The target was an archaeal homolog of the protein translation factor SUI1. The binding site took in a loop and short helix near its N-terminus, the face of a neighbouring sheet, a lysine-rich turn and the C-terminal tail.

Target sequence: MPEICPKCGLMKEICACDILEKEEVQTIRVYATKKKFKKLVTIVEGITTDKIEETARELKTKLACGGTAKNGLIVLQGDHKSKVMPLLVSMGYTQSSIAVLQGLQ

The starting design was an 81-residue minibinder with three helices: GNPLLGGPKSNAELVEAMDIRMIRMKYVVIVQKNPRKKRRLIRAVEDFEDEFDRISDDNIDAAIRAFARFKRRFIAILEAQ

The predicted pose of the binder on its target:
């Protein structure tokens, strides 16, 4: 039986907790990137654990897109980078706490 | 370990979990200030993405091994010097 990371619950071979620990970032980060098979996604990172499911649900509804909230990350299908900031503000997030980033290509 | 947690993850769930970890690792690349390390990290990500796309979900052990190699390469670049 493979060893399981107690923090994230994945087998240690695919756990990335040691790379990802100690990002002391208080901003919400929004960027577009590619998932497997070059599918474009919009990432929203930095939403607190107690709000992430609700925020993801509202974003998916307002954008009419699929997506998931896992591992401290909201992943939205498609390139919605330009629309996410105003939606987060409408949900009560402070605009100065949101950074829209270029992402990787 | 305890059986009250959900059952074993499906191949699709494991692939998604690796994808999500790769996405979070991409943020580490985006904010990298050392341009030489950043280039090497971008190359590591691109190489893994190409390999990962070629591995069928039916061959989950190969996908896990590819991710583990990618992770080791990524860490080595971050810790260089």
């Amino acid at each position: 039986m493979p060893e399981i990371c107690p923090k994230c619950g994945l087998m240690k071979e695919i756990c990335a907790c040691d790379i990802l620990e100690k990002e002391e970032v208080q901003t919400i980060r929004v960027y577009a990137t590619k998932k497997k098979f070059k599918k474009l996604v919009t990432i929203v990172e930095g939403i607190t654990t107690d709000k992430i499911e609700e925020t993801a649900r509202e974003l998916k509804t307002k954008l009419a897109c699929g997506g998931t909230a896992k591992n401290g990350l909201i992943v939205l299908q498609g390139d919605h980078k330009s629309k996410v900031m105003p939606l987060l503000v409408s949900m009560g997030y402070t605009q100065s706490s949101i950074a829209v980033l270029q992402g990787l290509q | 370990g305890n059986p009250l947690l959900g059952g074993p993850k499906s191949n699709a769930e494991l692939v998604e979990a690796m994808d999500i970890r790769m996405i979070r690792m991409k943020y580490v690349v985006i904010v990298q200030k050392n341009p030489r390390k950043k280039r090497r990290l971008i190359r590591a990500v691109e190489d893994f993405e190409d390999e990962f796309d070629r591995i069928s979900d039916d061959n989950i052990d190969a996908a896990i091994r590819a991710f583990a190699r990618f992770k080791r390469r990524f860490i080595a670049i971050l810790e260089a010097q």

Binder helix 1 lay across the sheet, helix 2 reached the turn at target Lys36, and helix 3 covered target Ile14 and Ile19. All structures and binding outcomes described here were computational estimates, and none was measured.

## Round 1: R24V

Binder Arg24, on helix 1, lay against target Leu20 and Leu73, formed a salt bridge with Glu45 and hydrogen-bonded to Asn71. The verdict on R24V was reduced predicted binding, and the starting design remained the current lead. The variant could not be placed reliably, but valine probably lacked both the reach and the polar end that these contacts required.

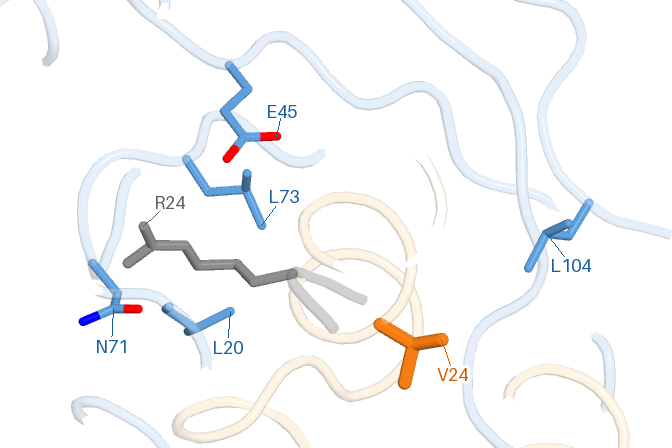
R24V beside target Leu20, Glu45, Asn71 and Leu73, with the old side chain gray, the new one orange and target residues blue. Here and below, any dashes link polar atoms that lie close in one sampled model; the discussion ignores those that don't recur across predictions.

## Round 2: F67I

On helix 3, binder Phe67 rested on target Ile14. Compared with the current lead, the binder carrying F67I showed a loss of predicted affinity and was set aside. Its position on the target was uncertain. Isoleucine is also hydrophobic, so its shorter, branched shape may have been the difficulty.

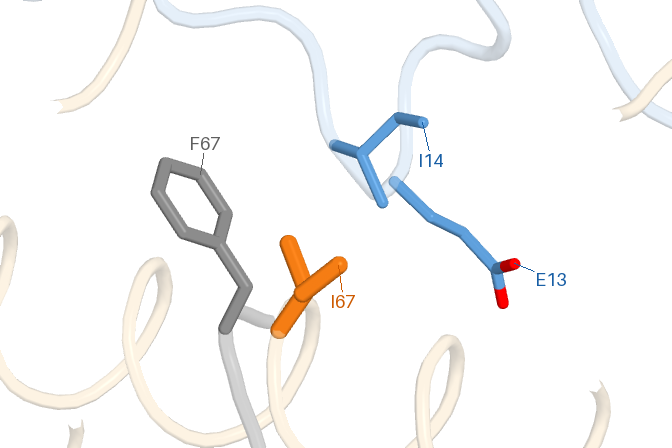
F67I with target Glu13 and Ile14.

## Round 3: K71M

Binder Lys71, on helix 3, hydrogen-bonded to the backbone of target Lys12 and Cys15 and touched Ile19. K71M weakened modelled binding and was not kept. No dependable structure emerged, but the likely cost was the amino group, since methionine has a similar length and cannot donate those hydrogen bonds.

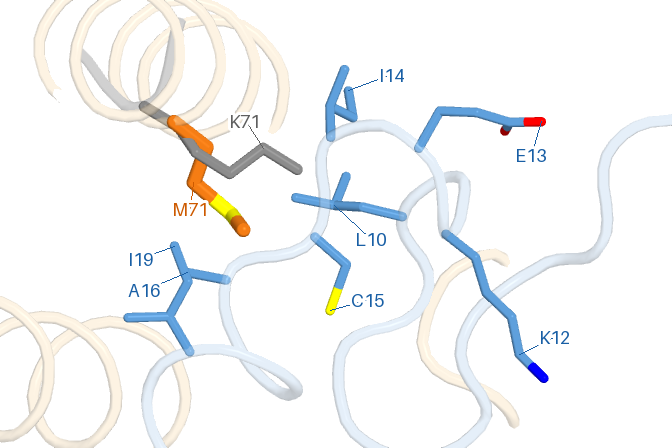
K71M among target Lys12, Cys15 and Ile19.

## Round 4: F52D

Binder Phe52, on helix 2, met target Lys36 through packing and a backbone hydrogen bond. For F52D, the computed verdict was reduced binding, and the mutation was dropped. The arrangement of the complex was unresolved. A possible charge pair apparently did not replace a broad ring lying along the lysine's hydrocarbon chain.

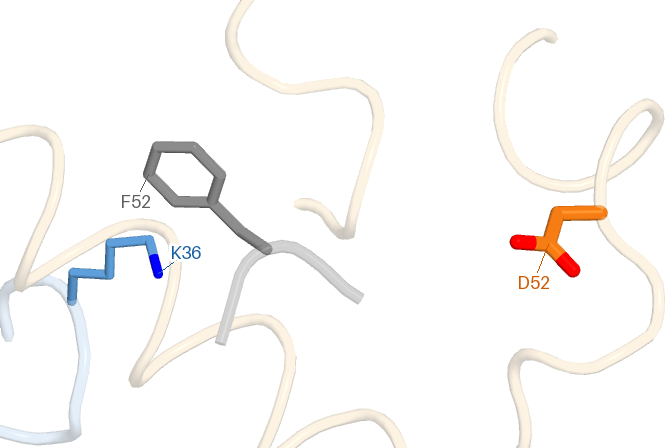
F52D next to target Lys36.

## Round 5: R21Q and I30M

On helix 1, binder Arg21 touched target Leu10 and Ala16, while binder Ile30 touched target Tyr31, Leu101, Gly103 and Leu104. The binder carrying R21Q and I30M gained predicted affinity and became the current lead.

Gln21 kept the arginine's partners, added target Cys15 and hydrogen-bonded to the backbone of Ala16. Met30 stayed against the target's tail but left Tyr31. The new hydrogen bond may have helped seat helix 1, although neither mutation was tested alone.

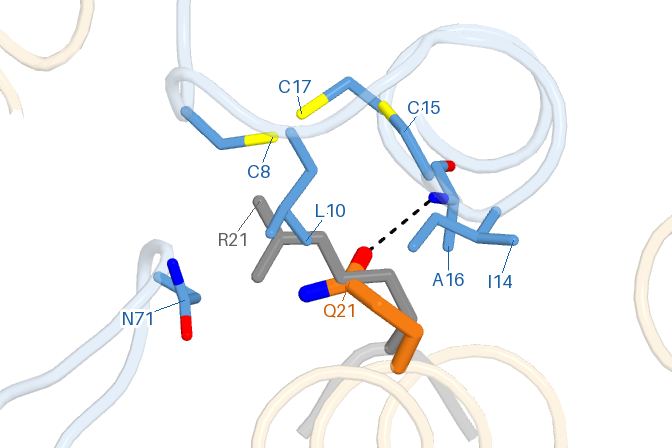
R21Q with target Leu10, Cys15 and Ala16.

## Round 6: K26R, A68V and L78Y

Binder Lys26, on helix 1, contacted target Leu104; on helix 3, Ala68 and Leu78 contacted target Glu13 and Glu23, respectively. Together, K26R, A68V and L78Y greatly weakened predicted binding and were discarded. Every replacement was larger, which suggested crowding, but there was no trustworthy structure in which to locate it.

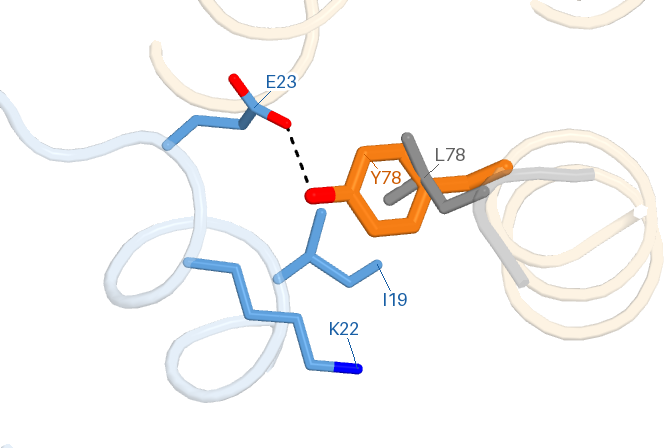
L78Y near target Ile19, Lys22 and Glu23.

## Round 7: R24M, K26R and I64F

Binder Arg24 now touched target Ala16, Leu20 and Leu73 and bonded to the Asn71 backbone. Binder Lys26 met target Leu104, and Ile64, on helix 3, met target Met11 and Glu13. The verdict on R24M, K26R and I64F was sharply reduced predicted binding, so the lead stood.

The new contacts could not be established. Losing Arg24 had been unfavorable before, but K26R had also appeared in an unfavorable set, and no single cause could be assigned.

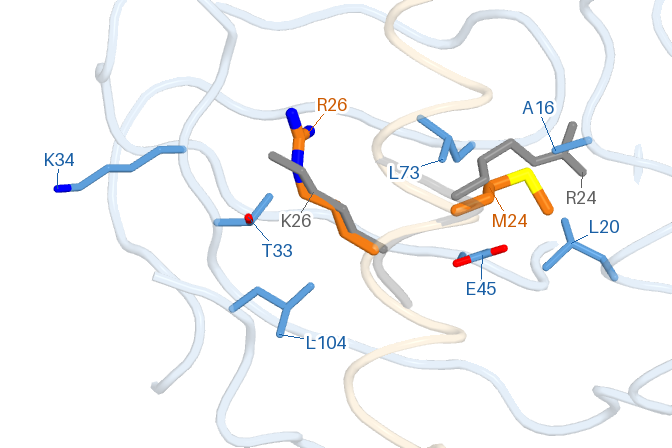
R24M and K26R with target Leu20, Thr33, Leu73 and Leu104.

## Round 8: Y27R, V31E and F52W

On helix 1, binder Tyr27 lay against target Val25, Arg29, Tyr31 and Leu101, whereas Val31 had no lasting partner. Binder Phe52 still rested on target Lys36. Relative to the current lead, the binder carrying Y27R, V31E and F52W showed higher computed affinity, and all three mutations were carried forward.

Arg27 formed a salt bridge with target Glu45, Glu31 formed one with target Arg29, and Trp52 covered target Lys36 while bonding to it through its backbone. Matching the sheet's charges plausibly helped, and Glu31 may have offset the closeness of Arg27 to the like-charged Arg29. The individual contributions were not separated.

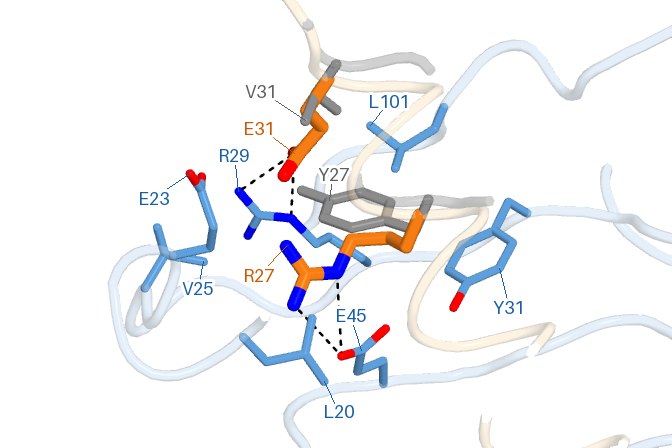
Y27R and V31E facing target Arg29, Tyr31, Glu45 and Leu101.

## Round 9: D57N

Binder Asp57, in the loop after helix 2, formed a salt bridge with target Lys36. D57N strengthened predicted binding and joined the current lead. Asn57 hydrogen-bonded to Lys36 and also lay against target Phe37. A neutral amide is less costly to shield from water than a carboxylate, which may have suited a position beside an aromatic ring.

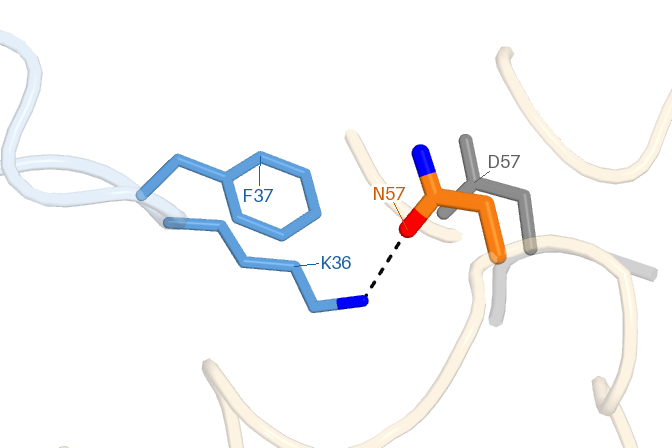
D57N beside target Lys36 and Phe37.

## Round 10: L14P, K71H and I75L

Binder Leu14, on helix 1, grazed target Leu10 and Ile14. Binder Lys71 held its backbone partners and now paired with target Asp18, while Ile75, on helix 3, touched target Ile19. The modelled verdict on L14P, K71H and I75L was greatly reduced binding, and none was retained.

His71 kept the bond to target Cys15 but lost Lys12 and Asp18. Leu75 still met Ile19, and Pro14 only brushed Leu10. Losing the lysine probably mattered, as in round 3, although proline could also have disturbed helix 1.

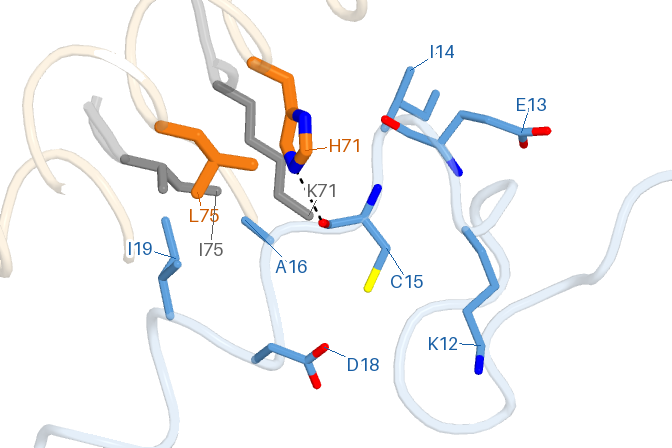
K71H and I75L with target Lys12, Cys15, Asp18 and Ile19.

## Round 11: N2F, A68N and I75K

Binder Asn2, in the N-terminal loop, had no consistent contact, while Ala68 and Ile75 touched target Glu13 and Ile19, respectively. The binder carrying N2F, A68N and I75K showed essentially no change in predicted affinity, and the current lead was kept.

Lys75 preserved the packing against Ile19 and added a salt bridge with target Asp18. Asn68 scarcely reached Glu13, and Phe2 found no partner. Gains and losses may have cancelled.

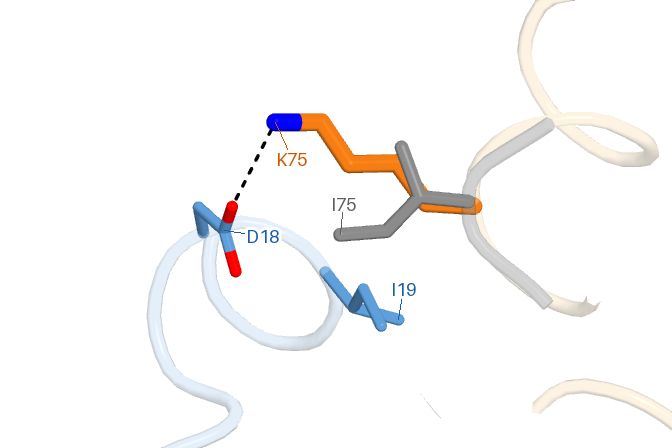
I75K next to target Asp18 and Ile19.

## Round 12: D53Y

Binder Asp53, on helix 2, hydrogen-bonded to the backbone of target Phe37 and paired with Lys38. D53Y severely weakened computed binding and was rejected. Tyr53 lay against target Lys36, Phe37 and Lys38 but made neither polar interaction. Extra packing seemed a poor substitute for a small acidic group at this positively charged turn.

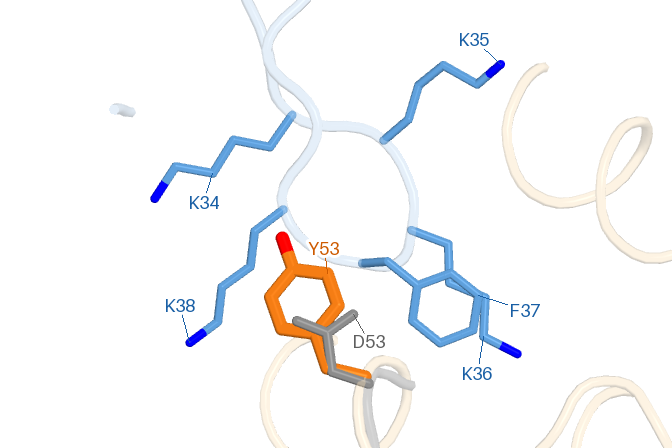
D53Y with target Lys36, Phe37 and Lys38.

## Round 13: L4K, L5F and V29L

In the binder's N-terminal loop, Leu4 touched target Leu10 and Leu5 skimmed target Gly9; on helix 1, Val29 met target Leu104. The verdict on L4K, L5F and V29L was much weaker predicted binding, leaving the lead unchanged.

Lys4 lost hold of Leu10, whereas Phe5 and Leu29 kept their predecessors' partners. The missing hydrophobic contact was a plausible cause, though binder Arg27 also lost contacts and no mutation was isolated.

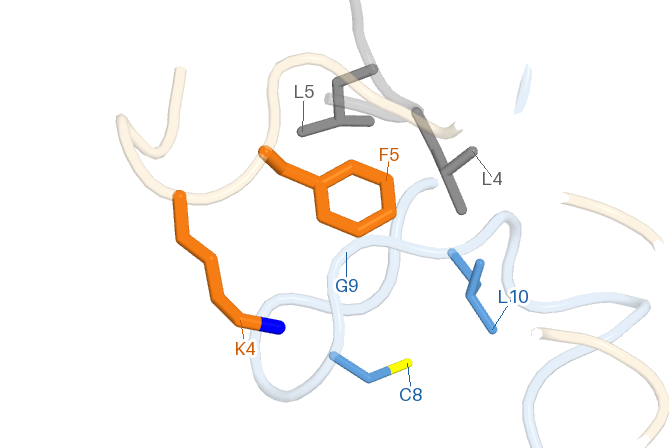
L4K and L5F near target Cys8, Gly9 and Leu10.

## Round 14: R27Y, A68G and F74Y

Binder Arg27 paired with target Glu45, bonded to the Glu23 backbone and lay against Tyr31 and Leu101. On helix 3, binder Ala68 touched target Glu13, and Phe74 touched target Ile19. Against the current lead, the binder carrying R27Y, A68G and F74Y showed a large loss of modelled affinity and was dropped.

Tyr27 packed against the sheet without the arginine's polar bonds, Gly68 made only slight contact, and Tyr74 stayed on Ile19. This was consistent with a role for Arg27, although glycine may also have loosened helix 3.

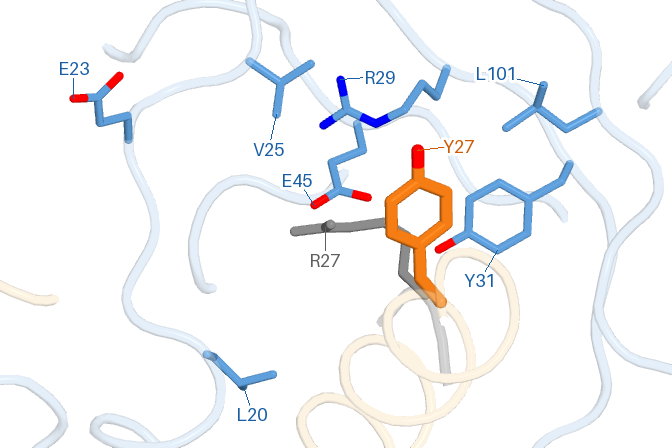
R27Y among target Glu23, Tyr31, Glu45 and Leu101.

## Round 15: E46R and D53Y

On helix 2, binder Glu46 had no regular partner, while Asp53 engaged target Phe37 and Lys38. E46R with D53Y greatly weakened predicted binding, and the pair was not adopted. Arg46 reached the backbone of target Gln105, but Tyr53 again lacked the aspartate's polar bonds. Given round 12, D53Y probably accounted for the loss.

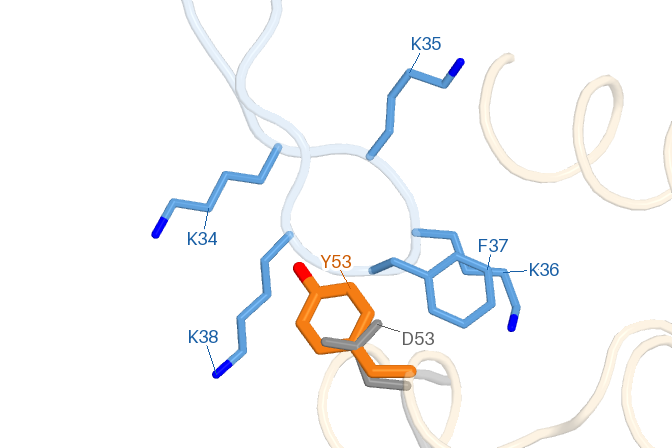
D53Y alongside target Lys34 through Lys38.

## Round 16: F67M

Binder Phe67 still rested on target Ile14. The computed verdict on F67M was roughly unchanged binding, and the lead retained phenylalanine. Met67 maintained the Ile14 contact. Unlike the isoleucine of round 2, its longer, flexible chain could presumably follow the path of the ring.

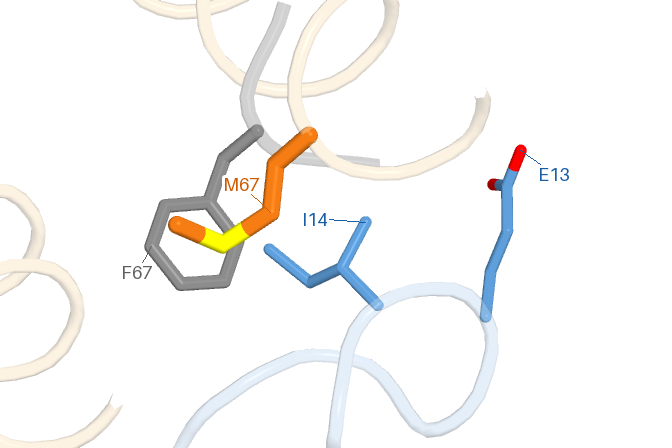
F67M beside target Glu13 and Ile14.

## Round 17: E31Q

Binder Glu31 touched target Arg29 and Leu101 and formed a salt bridge with the former. Compared with the current lead, the binder carrying E31Q lost predicted affinity and was set aside. Gln31 made no persistent contact. Because the two side chains are nearly the same size, the negative charge appeared to be what mattered.

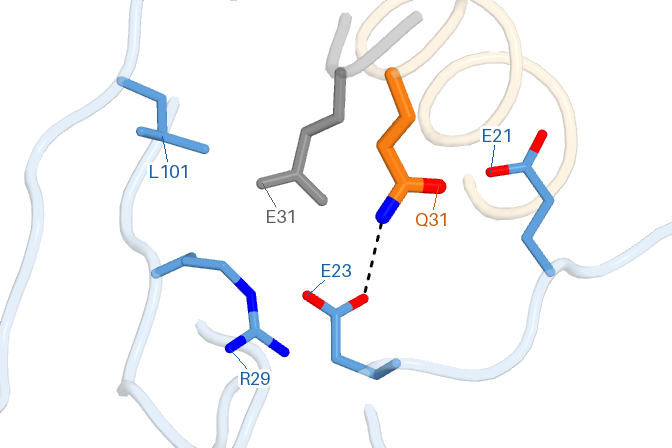
E31Q with target Glu23, Arg29 and Leu101.

## The final design and the target's preferences

The best design was the lead from round 9, carrying R21Q, Y27R, I30M, V31E, F52W and D57N. Its predicted binding was far better than that of the starting design, and its interface was modelled with confidence.

Final sequence: GNPLLGGPKSNAELVEAMDIQMIRMKRVVMEQKNPRKKRRLIRAVEDFEDEWDRISNDNIDAAIRAFARFKRRFIAILEAQ

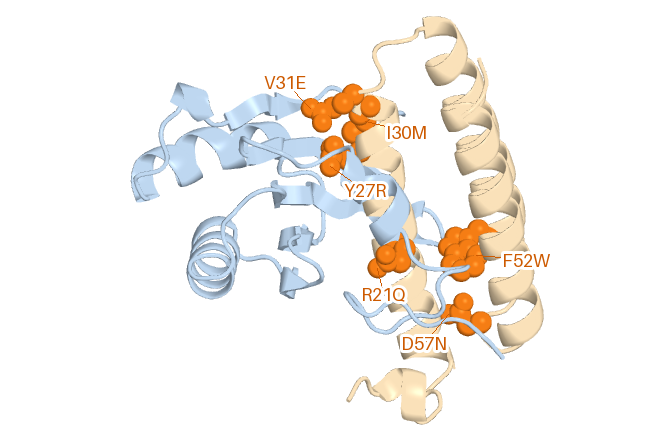
The final complex, with the target pale blue, the binder pale orange and side chains that differ from the start as orange spheres.

The predictions favored specific polar contacts set among hydrophobic packing. Single mutations gave the clearest support to binder Arg24 reaching target Leu20, Asn71 and Leu73, Glu31 opposite target Arg29, and Lys71 bonding to the target's N-terminal loop. At the lysine-rich turn, they favored acidic Asp53, neutral Asn57 and an aromatic ring over aspartate at binder position 52. Against target Ile14, position 67 accepted phenylalanine or methionine. Support for binder Leu4, Gln21, Arg27 and Met30, and for tryptophan specifically at 52, came only from combined mutations.

The predictions disfavored valine at 24, isoleucine at 67, removing the charge at 31 or 71, and trading the polar bonds of Asp53 for aromatic bulk. Opposite charge alone was no guide: beside target Lys36, they preferred neutral side chains that packed against the turn to aspartate at either 52 or 57.